The target is NrdH-redoxin from Bacteria candidate phyla.

Target sequence: MKEEKVIVYSTPVCMYCNMLKDWFDEKGVKYESIDVSQDPEKARFIAEKTGQLGVPVTQIGEGDFVLGFDQVKLTEILKLD

Starting antibody Fv, numbered sequentially along each chain: VH: QVQLVQSGAEVKKPGSSVKVSCKASGGSFRNAAYSWVRQAPGQGLEWMGWIYLFFNLVNYAQKFQGRVIITADESSNTAYMELNSLKSEDTAVYYCAKQVYIPDPGTGFKHLSVIDIWGQGTMVTVSS VL: DIVLTQTPLSLPVSLGDQASISCRSSQSLVNMGGNNRLHWYLQKPGQSPKLLIYKASNRASGVPDRFSGSGSGTDFTLKISRVEAEDLGVYFCSQNVNVLNITFGAGTKLELK

Backbone model:
């Protein structure tokens, strides 16, 4: 199976962002983390793709965006069970 | 409980600038977006732009790009809109308006709501 | 920019009438979450706009149930089942499908015949 690129858009003081990253570590999901508080262009990108501006957001591949720490949706898309 | 109180009416000459203030009370100042919307006499509503301090992000409507500056002062819970190079067409009531975060229980995502809270408006008249 | 076209621009009514106002968008207002990001405001004479309906069909707090919103995608309708005097004013639709940019329709004036 082809592994999809996983990007977590977060901020340092976001509790649910840290919970999501801990959960990914526990599940063995490899990901890149981007701090959007330091990158307004990434914040604009998220808003254009999702229609919202907030964290955490998980991008999987080029077309899948998951808002918040949605374990059900993340498990489905990443096929973790 | 949440209120937006704007500065008073202004009369300006063409070519000058105006800076309107919008003081917020109640709720979080940092975790909200503040829009500026104007309405010329007898006309509709025209969105000018907004500021969102949590992401340090400002965005302007294309029509106003280069003439409008939207800022905020977190220490005074006040948003500002400055419009430069004023013309008679800029005569309008200028509103500030607030969108708030609504948290999504269980996933932790806080999403911006619709504009819900409006200031009382500030009449700016541009005449020679 | 997303253009919102309201019809009619003026709607004369008698009290007790049903009223219907249309808002048509140049683009779909459905975001990635499946929500229609179309909202309705009422501006009474001399007042700031007030939110009536958000996300096409949800009444804002304190809005009477004689107001209802419907539609999806590009075509939306606001209905008032029995017009009361306090309902007179200008109705605006607005979209925020991308939260970075907001637009408004030109307005529909609800006025007595």
């Amino acid at each position: 199976m082809k592994e999809e690129k996983v990007i977590v858009y977060s901020t340092p003081v976001c509790m649910y962002c840290n919970m999501l990253k801990d959960w990914f570590d526990e599940k063995g999901v490899k990901y890149e983390s981007i701090d959007v508080s330091q990158d307004p262009e990434k914040a604009r990108f998220i808003a254009e793709k999702t229609g919202q501006l907030g964290v955490p957001v998980t991008q999987i591949g080029e077309g899948d965006f998951v808002l918040g720490f949605d374990q059900v949706k993340l498990t489905e898309i990443l096929k973790l069970d | 409980q949440v209120q937006l109180v704007q500065s008073g009416a202004e009369v300006k000459k063409p070519g000058s600038s105006v800076k309107v203030s919008c003081k917020a009370s109640g709720g979080s100042f940092r975790n909200a977006a503040y829009s500026w919307v104007r309405q010329a006499p007898g006309q509709g509503l025209e969105w000018m732009g907004w500021i969102y301090l949590f992401f340090n992000l400002v965005n302007y409507a294309q029509k106003f790009q280069g003439r409008v500056i939207i800022t905020a002062d977190e220490s005074s819970n006040t948003a500002y809109m400055e419009l430069n190079s004023l013309k008679s067409e800029d005569t309008a009531v200028y509103y500030c308006a607030k969108q708030v975060y609504i948290p999504d229980p269980g996933t932790g995502f806080k999403h911006l709501s619709v504009i819900d809270i409006w200031g009382q408006g500030t009449m700016v008249t541009v005449s020679s | 920019d997303i253009v919102l076209t309201q019809t009619p621009l003026s709607l004369p009514v008698s009290l007790g009438d049903q009223a219907s106002i249309s808002c048509r968008s140049s683009q779909s207002l459905v975001n990635m979450g499946g929500n229609n990001r179309l909202h309705w405001y009422l501006q009474k004479p001399g007042q700031s706009p007030k939110l009536l309906i958000y996300k096409a069909s949800n009444r804002a707090s304190g809005v009477p149930d004689r107001f209802s919103g419907s539609g999806s995608g590009t075509d939306f309708t606001l209905k008032i089942s029995r017009v009361e005097a306090e309902d007179l004013g200008v109705y605006f639709c607005s979209q925020n499908v991308n939260v970075l940019n907001i637009t408004f329709g030109a307005g529909t004036k609800l006025e007595l015949k």

All structures and binding effects here are computed predictions, not measurements.

## Variant 1: CDR-H3

Q: Quick check on heavy P103L/K110E: gain, loss, or wash?

A: A predicted gain. Heavy Pro103 has no stable contact, whereas leucine reaches target Tyr16. Heavy Lys110 only grazes the target, but glutamate rests against target Cys14 and hydrogen-bonds to the backbones of Met15 and Val55. A carboxylate plausibly suits the exposed amides where this helix begins. The backbone bond to target Phe69 also passes from heavy Thr107 to Gly108. Either replacement could be responsible, and both enter the working design.

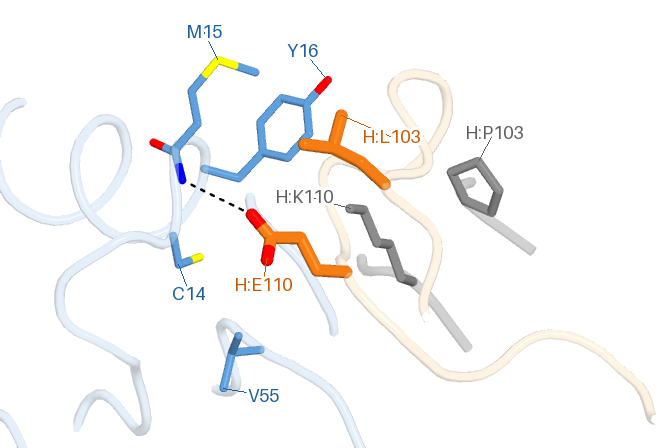
Heavy P103L/K110E near target Cys14, Met15, Tyr16 and Val55, with old side chains gray, new ones orange and target residues blue. Here and below, any dashes link polar atoms that lie close in one sampled model; the text follows the consensus of the predictions, so the two can differ.

## Variant 2: CDR-H3

Q: Is heavy D104S/H111S likely to strengthen binding?

A: No, it is predicted to weaken it. Heavy Ser104 gives up the aspartate's faint contact with target Tyr16. Heavy Ser111 hydrogen-bonds to target Gln52, where histidine brushes residues 52 to 54. Heavy Glu110 also leaves target Cys14, so the new bond may not repay the changes along the loop. Neither replacement is kept.

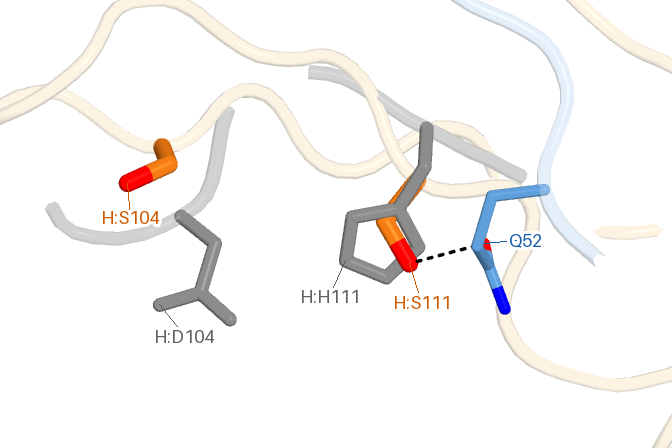
Heavy D104S/H111S with target Gln52, the old binder laid onto the new pose.

## Variant 3: CDR-L3

Q: In what direction, if any, would light N98S/L100Y move binding?

A: Predicted binding stays put. Light Ser98 loses the asparagine's marginal contacts with target Ala47 and Gly51. Light Leu100 lies against Ala47 and Glu48 on a target helix, while tyrosine covers Arg44 and Ala47. Heavy Leu57 and Val58 lose their hold on that arginine, so gains and losses may cancel. The working design is unchanged.

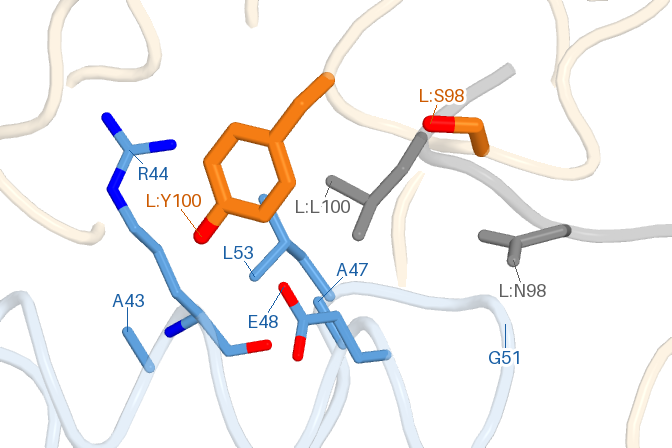
Light N98S/L100Y near target Arg44, Ala47, Glu48 and Gly51.

## Variant 4: CDR-H2

Q: Where does heavy F55W stand relative to the working design?

A: Ahead in predicted binding. Heavy Phe55 contacts target Val36, Ala43 and Leu53, and tryptophan keeps these while adding Gly54 and Val55. New hydrogen bonds join heavy Asn56 to the target Ser37 backbone, and the backbones of heavy Leu112 and target Leu53. The larger ring seems to fill this mostly nonpolar site better. F55W is carried forward.

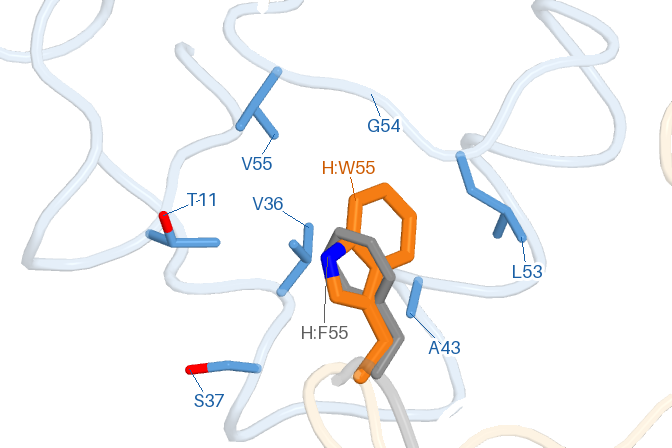
Heavy F55W among target Val36, Ala43, Leu53, Gly54 and Val55.

## Variant 5: CDR-H2 and CDR-L1

Q: Heavy W55M with light G33W: gain, loss, or wash?

A: A computed loss. Heavy Met55 keeps most of the tryptophan's partners but misses target Val55, and heavy Leu112 detaches from target Leu53. Light Trp33 lies against target Gln52 and Leu67, where glycine hardly reaches Leu67. A flexible methionine may substitute poorly for a broad ring, though the two effects cannot be separated. Both replacements are dropped.

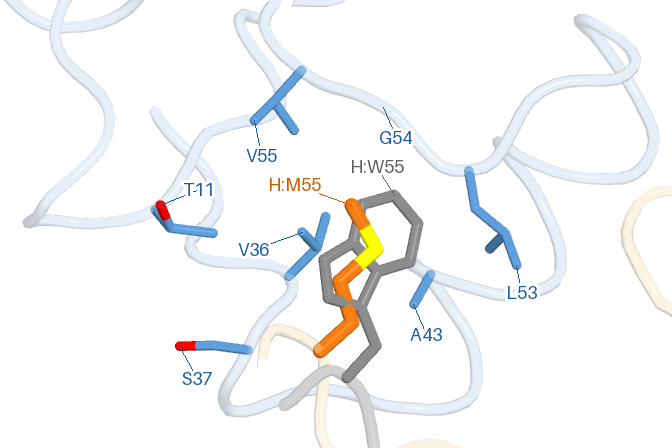
Heavy W55M near target Val36, Ala43, Leu53 and Val55.

## Variant 6: CDR-H3

Q: Is heavy T107V/G108S likely to strengthen binding?

A: No, weaker binding is expected. Heavy Val107, like threonine, only skims target Leu67 to Phe69. Heavy Ser108 retains the glycine's backbone bond to target Phe69 and adds packing against Phe69 and Tyr16, while heavy Glu110 loses contact with that tyrosine. A side chain here may crowd or strain the loop. The pair is set aside.

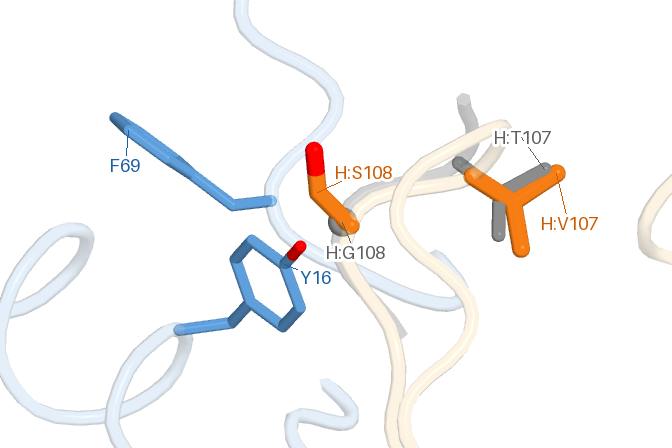
Heavy T107V/G108S beside target Tyr16 and Phe69.

## Variant 7: CDR-H2 and CDR-L1

Q: Which way, if any, would heavy W55Y with light N31T move binding?

A: Downward, by prediction. Heavy Tyr55 holds target Val36, Ala43 and Leu53 but not Gly54 or Val55, and both hydrogen bonds that arrived with tryptophan disappear. Light Thr31 also lacks the asparagine's bond to target Gln52, perhaps because its polar group has less reach. Either loss could matter, and neither replacement stays.

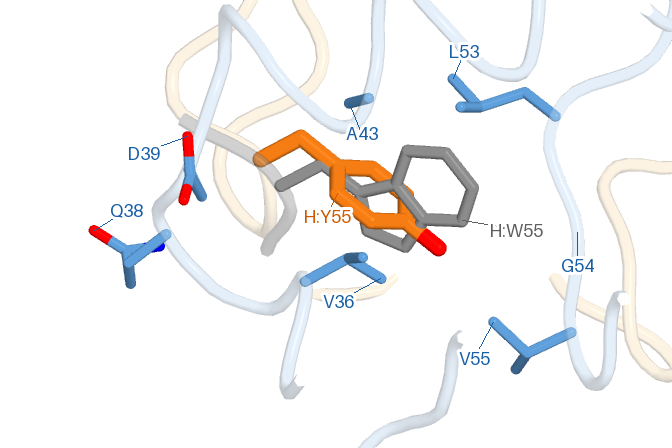
Heavy W55Y near target Val36, Ala43, Leu53, Gly54 and Val55.

## Variant 8: CDR-H3

Q: Where does heavy F109Y stand against the working design?

A: Behind in modelled binding. Heavy Phe109 sits among target Gln52, Gly54, Val55, Leu67 and Gly68. Tyrosine keeps all but Gln52, which also loses its hydrogen bond from light Asn31. The only chemical addition is a hydroxyl, which may be costly to bury here without a partner. Phenylalanine remains.

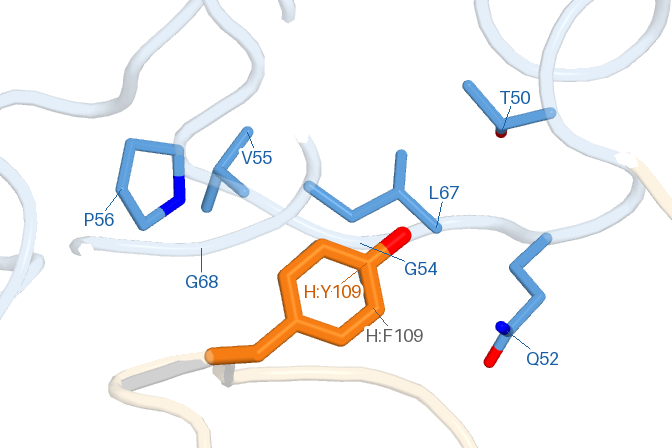
Heavy F109Y among target Gln52, Gly54, Val55, Leu67 and Gly68.

## Variant 9: CDR-H2

Q: Quick check on heavy W55F/V58I: gain, loss, or wash?

A: A predicted loss. Heavy Phe55 here touches all the tryptophan's partners plus target Thr11, and heavy Ile58 preserves the valine's backbone bond to target Arg44. These local contacts do not explain the decline. More distant losses may contribute, as heavy Leu103 leaves target Tyr16 and light-chain hydrogen bonds to target Gly51 and Gln52 vanish. The working design stands.

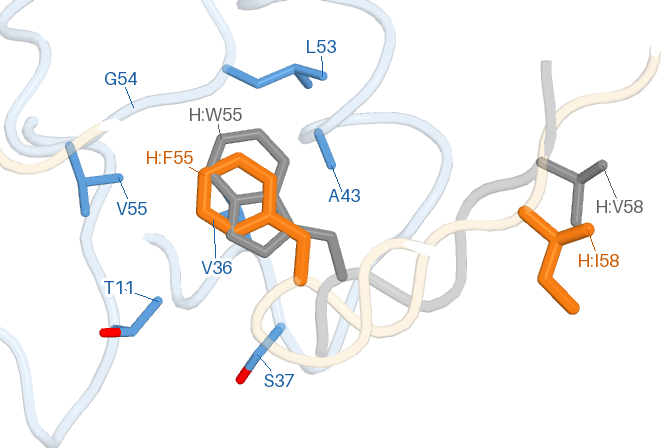
Heavy W55F/V58I with target Thr11, Val36, Ala43 and Leu53.

## Variant 10: CDR-H3

Q: Is heavy P105S/F109Y likely to strengthen binding?

A: No, it is predicted to weaken it greatly. Heavy Ser105 grazes target Tyr16 as proline does, and heavy Tyr109 keeps the phenylalanine's partners. However, heavy Leu103 leaves target Tyr16, and hydrogen bonds to target Gln52 and Leu53 are lost. Removing proline's rigidity may compound the cost of the tyrosine hydroxyl. Both are discarded.

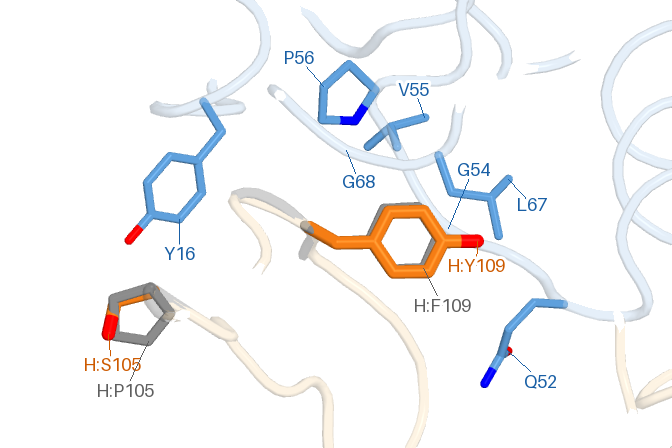
Heavy P105S/F109Y near target Tyr16, Gln52, Val55 and Leu67.

## Variant 11: CDR-H2

Q: In what direction, if any, would heavy F54Y/W55H move binding?

A: Sharply downward, as computed. Heavy Tyr54 adds a hydrogen bond to target Thr11 but loses the phenylalanine's contact with Ser37. Heavy His55 bonds to the target Val36 backbone and still touches Ala43, yet gives up Leu53, Gly54 and Val55. The new polar bonds apparently cannot make up for tryptophan's broad packing. Neither replacement is kept.

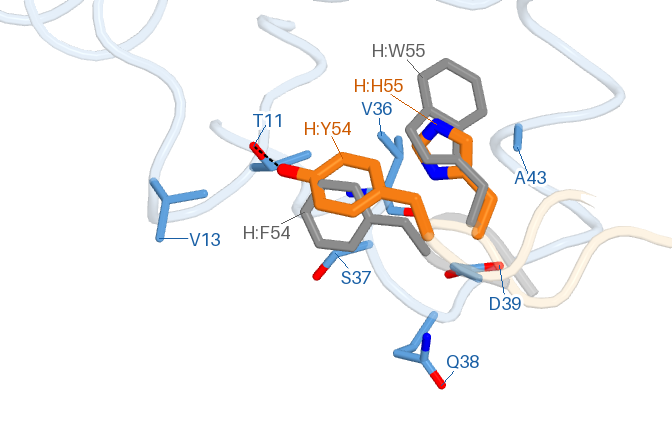
Heavy F54Y/W55H beside target Thr11, Val36, Ser37 and Ala43.

## Variant 12: CDR-H3

Q: How does heavy E110L compare with the working design?

A: It falls far behind in predicted binding. Heavy Leu110 keeps the backbone bond to target Val55 but loses the glutamate's contacts with Cys14 and Tyr16 and its hydrogen bond to the Met15 backbone. Light-chain bonds to target Gly51 and Gln52 also go. This suggests that the start of the target helix favors a polar acceptor over a hydrocarbon. Glutamate stays.

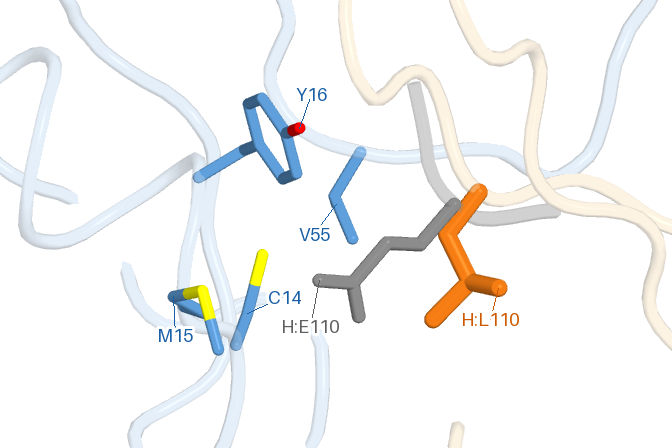
Heavy E110L near target Cys14, Met15, Tyr16 and Val55.

## Variant 13: CDR-H2 and CDR-L1

Q: Heavy Y52F with light G33L: gain, loss, or wash?

A: A modelled gain. Heavy Phe52 rests on target Leu53 as tyrosine does, minus the hydroxyl. Light Leu33 settles against target Leu67, which glycine scarcely reaches. Both match nonpolar side chains to target leucines, so either could help. Heavy Glu110 gains packing with target Val55 while losing Tyr16 and its bond to Met15, so that bond alone may not explain glutamate's value. Both replacements join the working design.

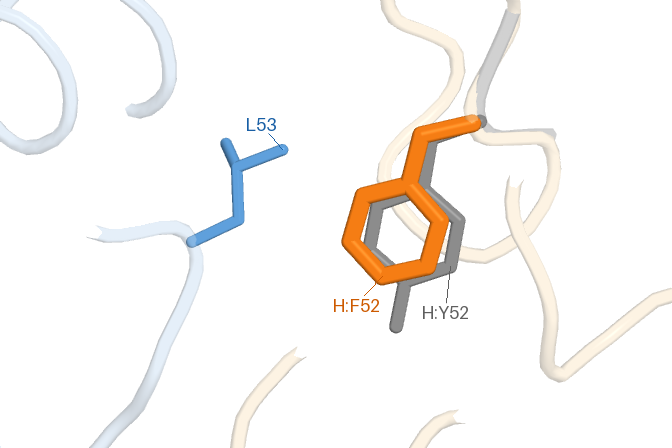
Heavy Y52F beside target Leu53.

## Variant 14: CDR-H3 and CDR-L3

Q: Is heavy F109Y with light V99S likely to strengthen binding?

A: No, the prediction is weaker binding. Heavy Tyr109 retains every partner of the phenylalanine. Light Ser99 still touches target Gln52 and Leu53, but trades the valine's packing and backbone pairing with Gly51 for another hydrogen bond to that backbone. F109Y is unfavorable alone in variant 8 and probably contributes, while the serine's share is unclear. Both are dropped.

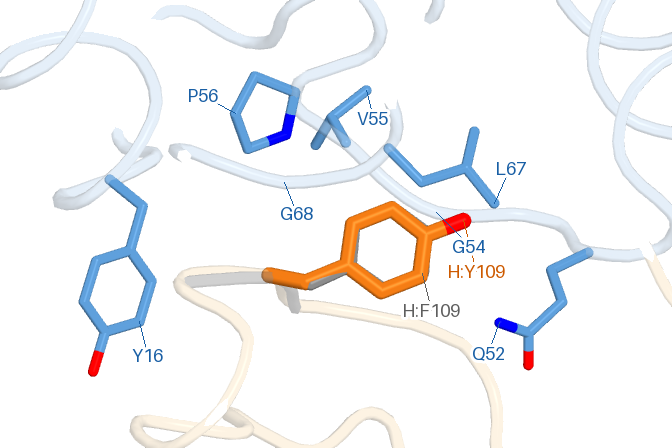
Heavy F109Y among target Gln52, Val55, Pro56 and Leu67.

## Variant 15: CDR-H3

Q: Which way, if any, would heavy T107V move binding?

A: Neither way, by prediction. Heavy Thr107 skims target Leu67 to Phe69. The similarly sized valine makes a backbone bond to Phe69, while heavy Phe109 loses target Gln52. The threonine hydroxyl seems dispensable, which points to G108S as the likelier problem in variant 6, although the background differs. T107V is not adopted.

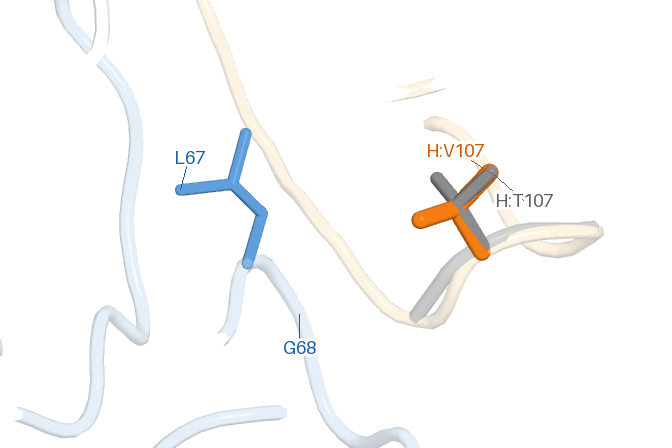
Heavy T107V near target Leu67 and Gly68.

## Variant 16: CDR-H2

Q: Where does heavy F54A stand relative to the working design?

A: Level in computed binding. Heavy Phe54 leans on target Thr11, whereas alanine merely brushes Ser37, and heavy Leu57 loses target Ala43. Removing a whole ring with so little effect suggests that this position is peripheral, unlike its neighbor, heavy Trp55. The working design is unchanged.

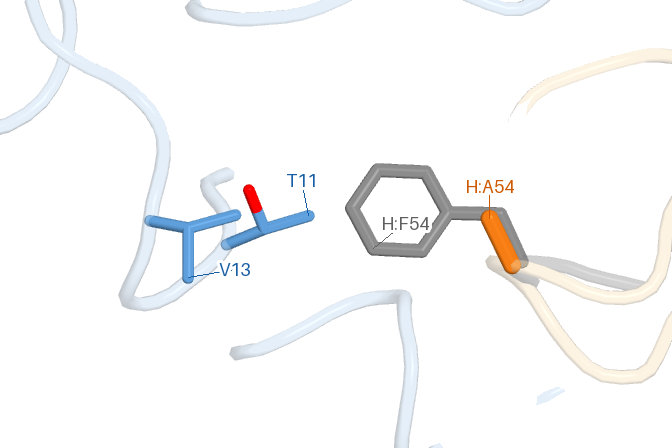
Heavy F54A near target Thr11 and Val13.

## Variant 17: CDR-H3

Q: Quick check on heavy Y101D: gain, loss, or wash?

A: A predicted loss. Heavy Tyr101 lightly touches target Leu53, Gly54 and Val55. Aspartate makes no lasting contact, and heavy Glu110 loses its packing with target Val55. The ring may support the binder's loop, or a charge may be unwelcome beside this nonpolar stretch. Tyrosine stays.

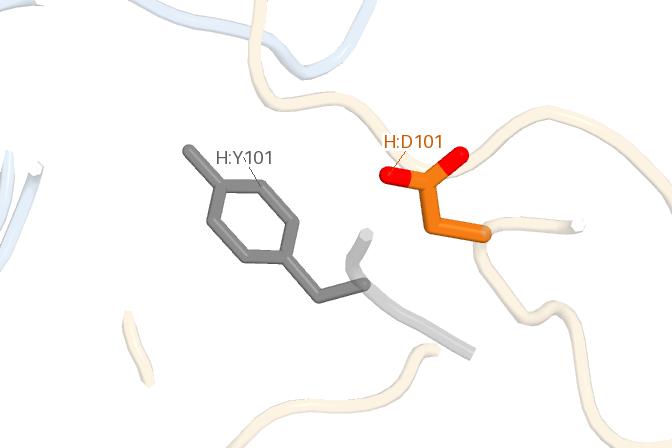
Heavy Y101D, with the old binder laid onto the new pose and no target residue close enough to draw.

## Variant 18: CDR-H3

Q: Is heavy Y101W/P105E likely to strengthen binding?

A: No, it is expected to be neutral. Heavy Trp101 turns the tyrosine's faint contacts with target Leu53 to Val55 into firm packing, while heavy Glu105, like proline, only grazes target Tyr16. Heavy Glu110 regains its bond to target Met15 but loses packing with Val55. The contacts do not explain the lack of benefit, and neither replacement is carried forward.

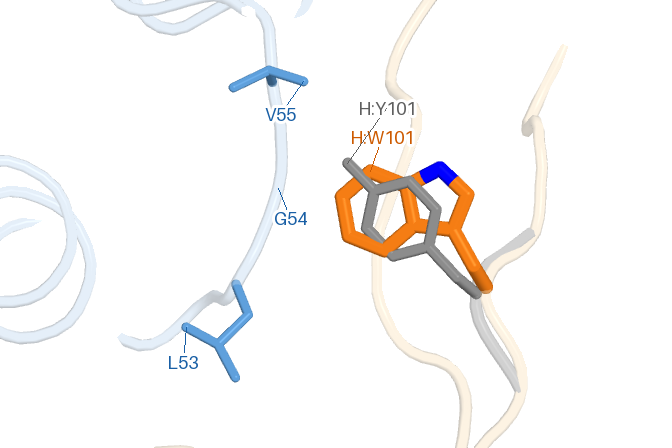
Heavy Y101W beside target Leu53, Gly54 and Val55.

## The final design

The best design overall is variant 13, which carries heavy Y52F/F55W/P103L/K110E and light G33L. It is predicted to bind far better than the starting antibody, and its interface is modelled with confidence.

Final sequence: VH: QVQLVQSGAEVKKPGSSVKVSCKASGGSFRNAAYSWVRQAPGQGLEWMGWIFLFWNLVNYAQKFQGRVIITADESSNTAYMELNSLKSEDTAVYYCAKQVYILDPGTGFEHLSVIDIWGQGTMVTVSS VL: DIVLTQTPLSLPVSLGDQASISCRSSQSLVNMLGNNRLHWYLQKPGQSPKLLIYKASNRASGVPDRFSGSGSGTDFTLKISRVEAEDLGVYFCSQNVNVLNITFGAGTKLELK

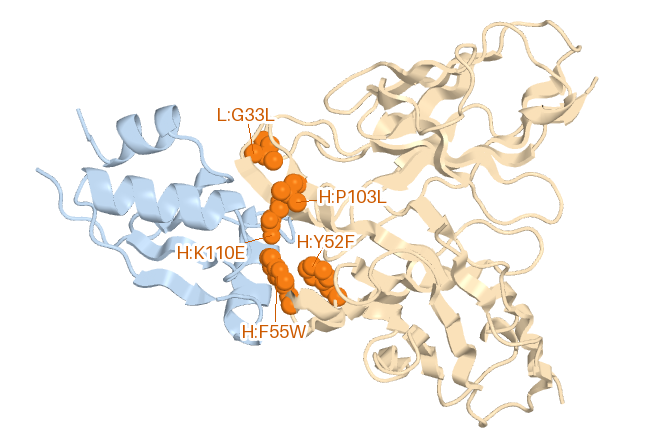
The whole final complex, with the target pale blue, the binder pale orange and side chains that differ from the start as orange spheres.

## What this target wants

The predictions favor nonpolar cover around the target loop from Gly51 to Pro56. Tryptophan is preferred at heavy 55, where it bridges that loop to target Val36 and Ala43. Phenylalanine is preferred at heavy 109, between the loop and target Leu67. Heavy Phe52 on target Leu53 and light Leu33 on target Leu67 are favored as a pair.

Near target Cys14 to Tyr16, the predictions favor glutamate at heavy 110, accompanied by heavy Leu103. Backbone hydrogen bonds complete the fit, joining heavy Gly108, Glu110 and Leu112 to target Phe69, Val55 and Leu53, respectively, and light Val99 to target Gly51.

Heavy 54 tolerates alanine, and heavy 107 tolerates valine. The predictions argue against tyrosine at heavy 109, leucine at heavy 110 and aspartate at heavy 101, as well as smaller side chains at heavy 55 and, less certainly, serine at heavy 108. They also discourage giving up broad nonpolar packing for an extra hydrogen bond.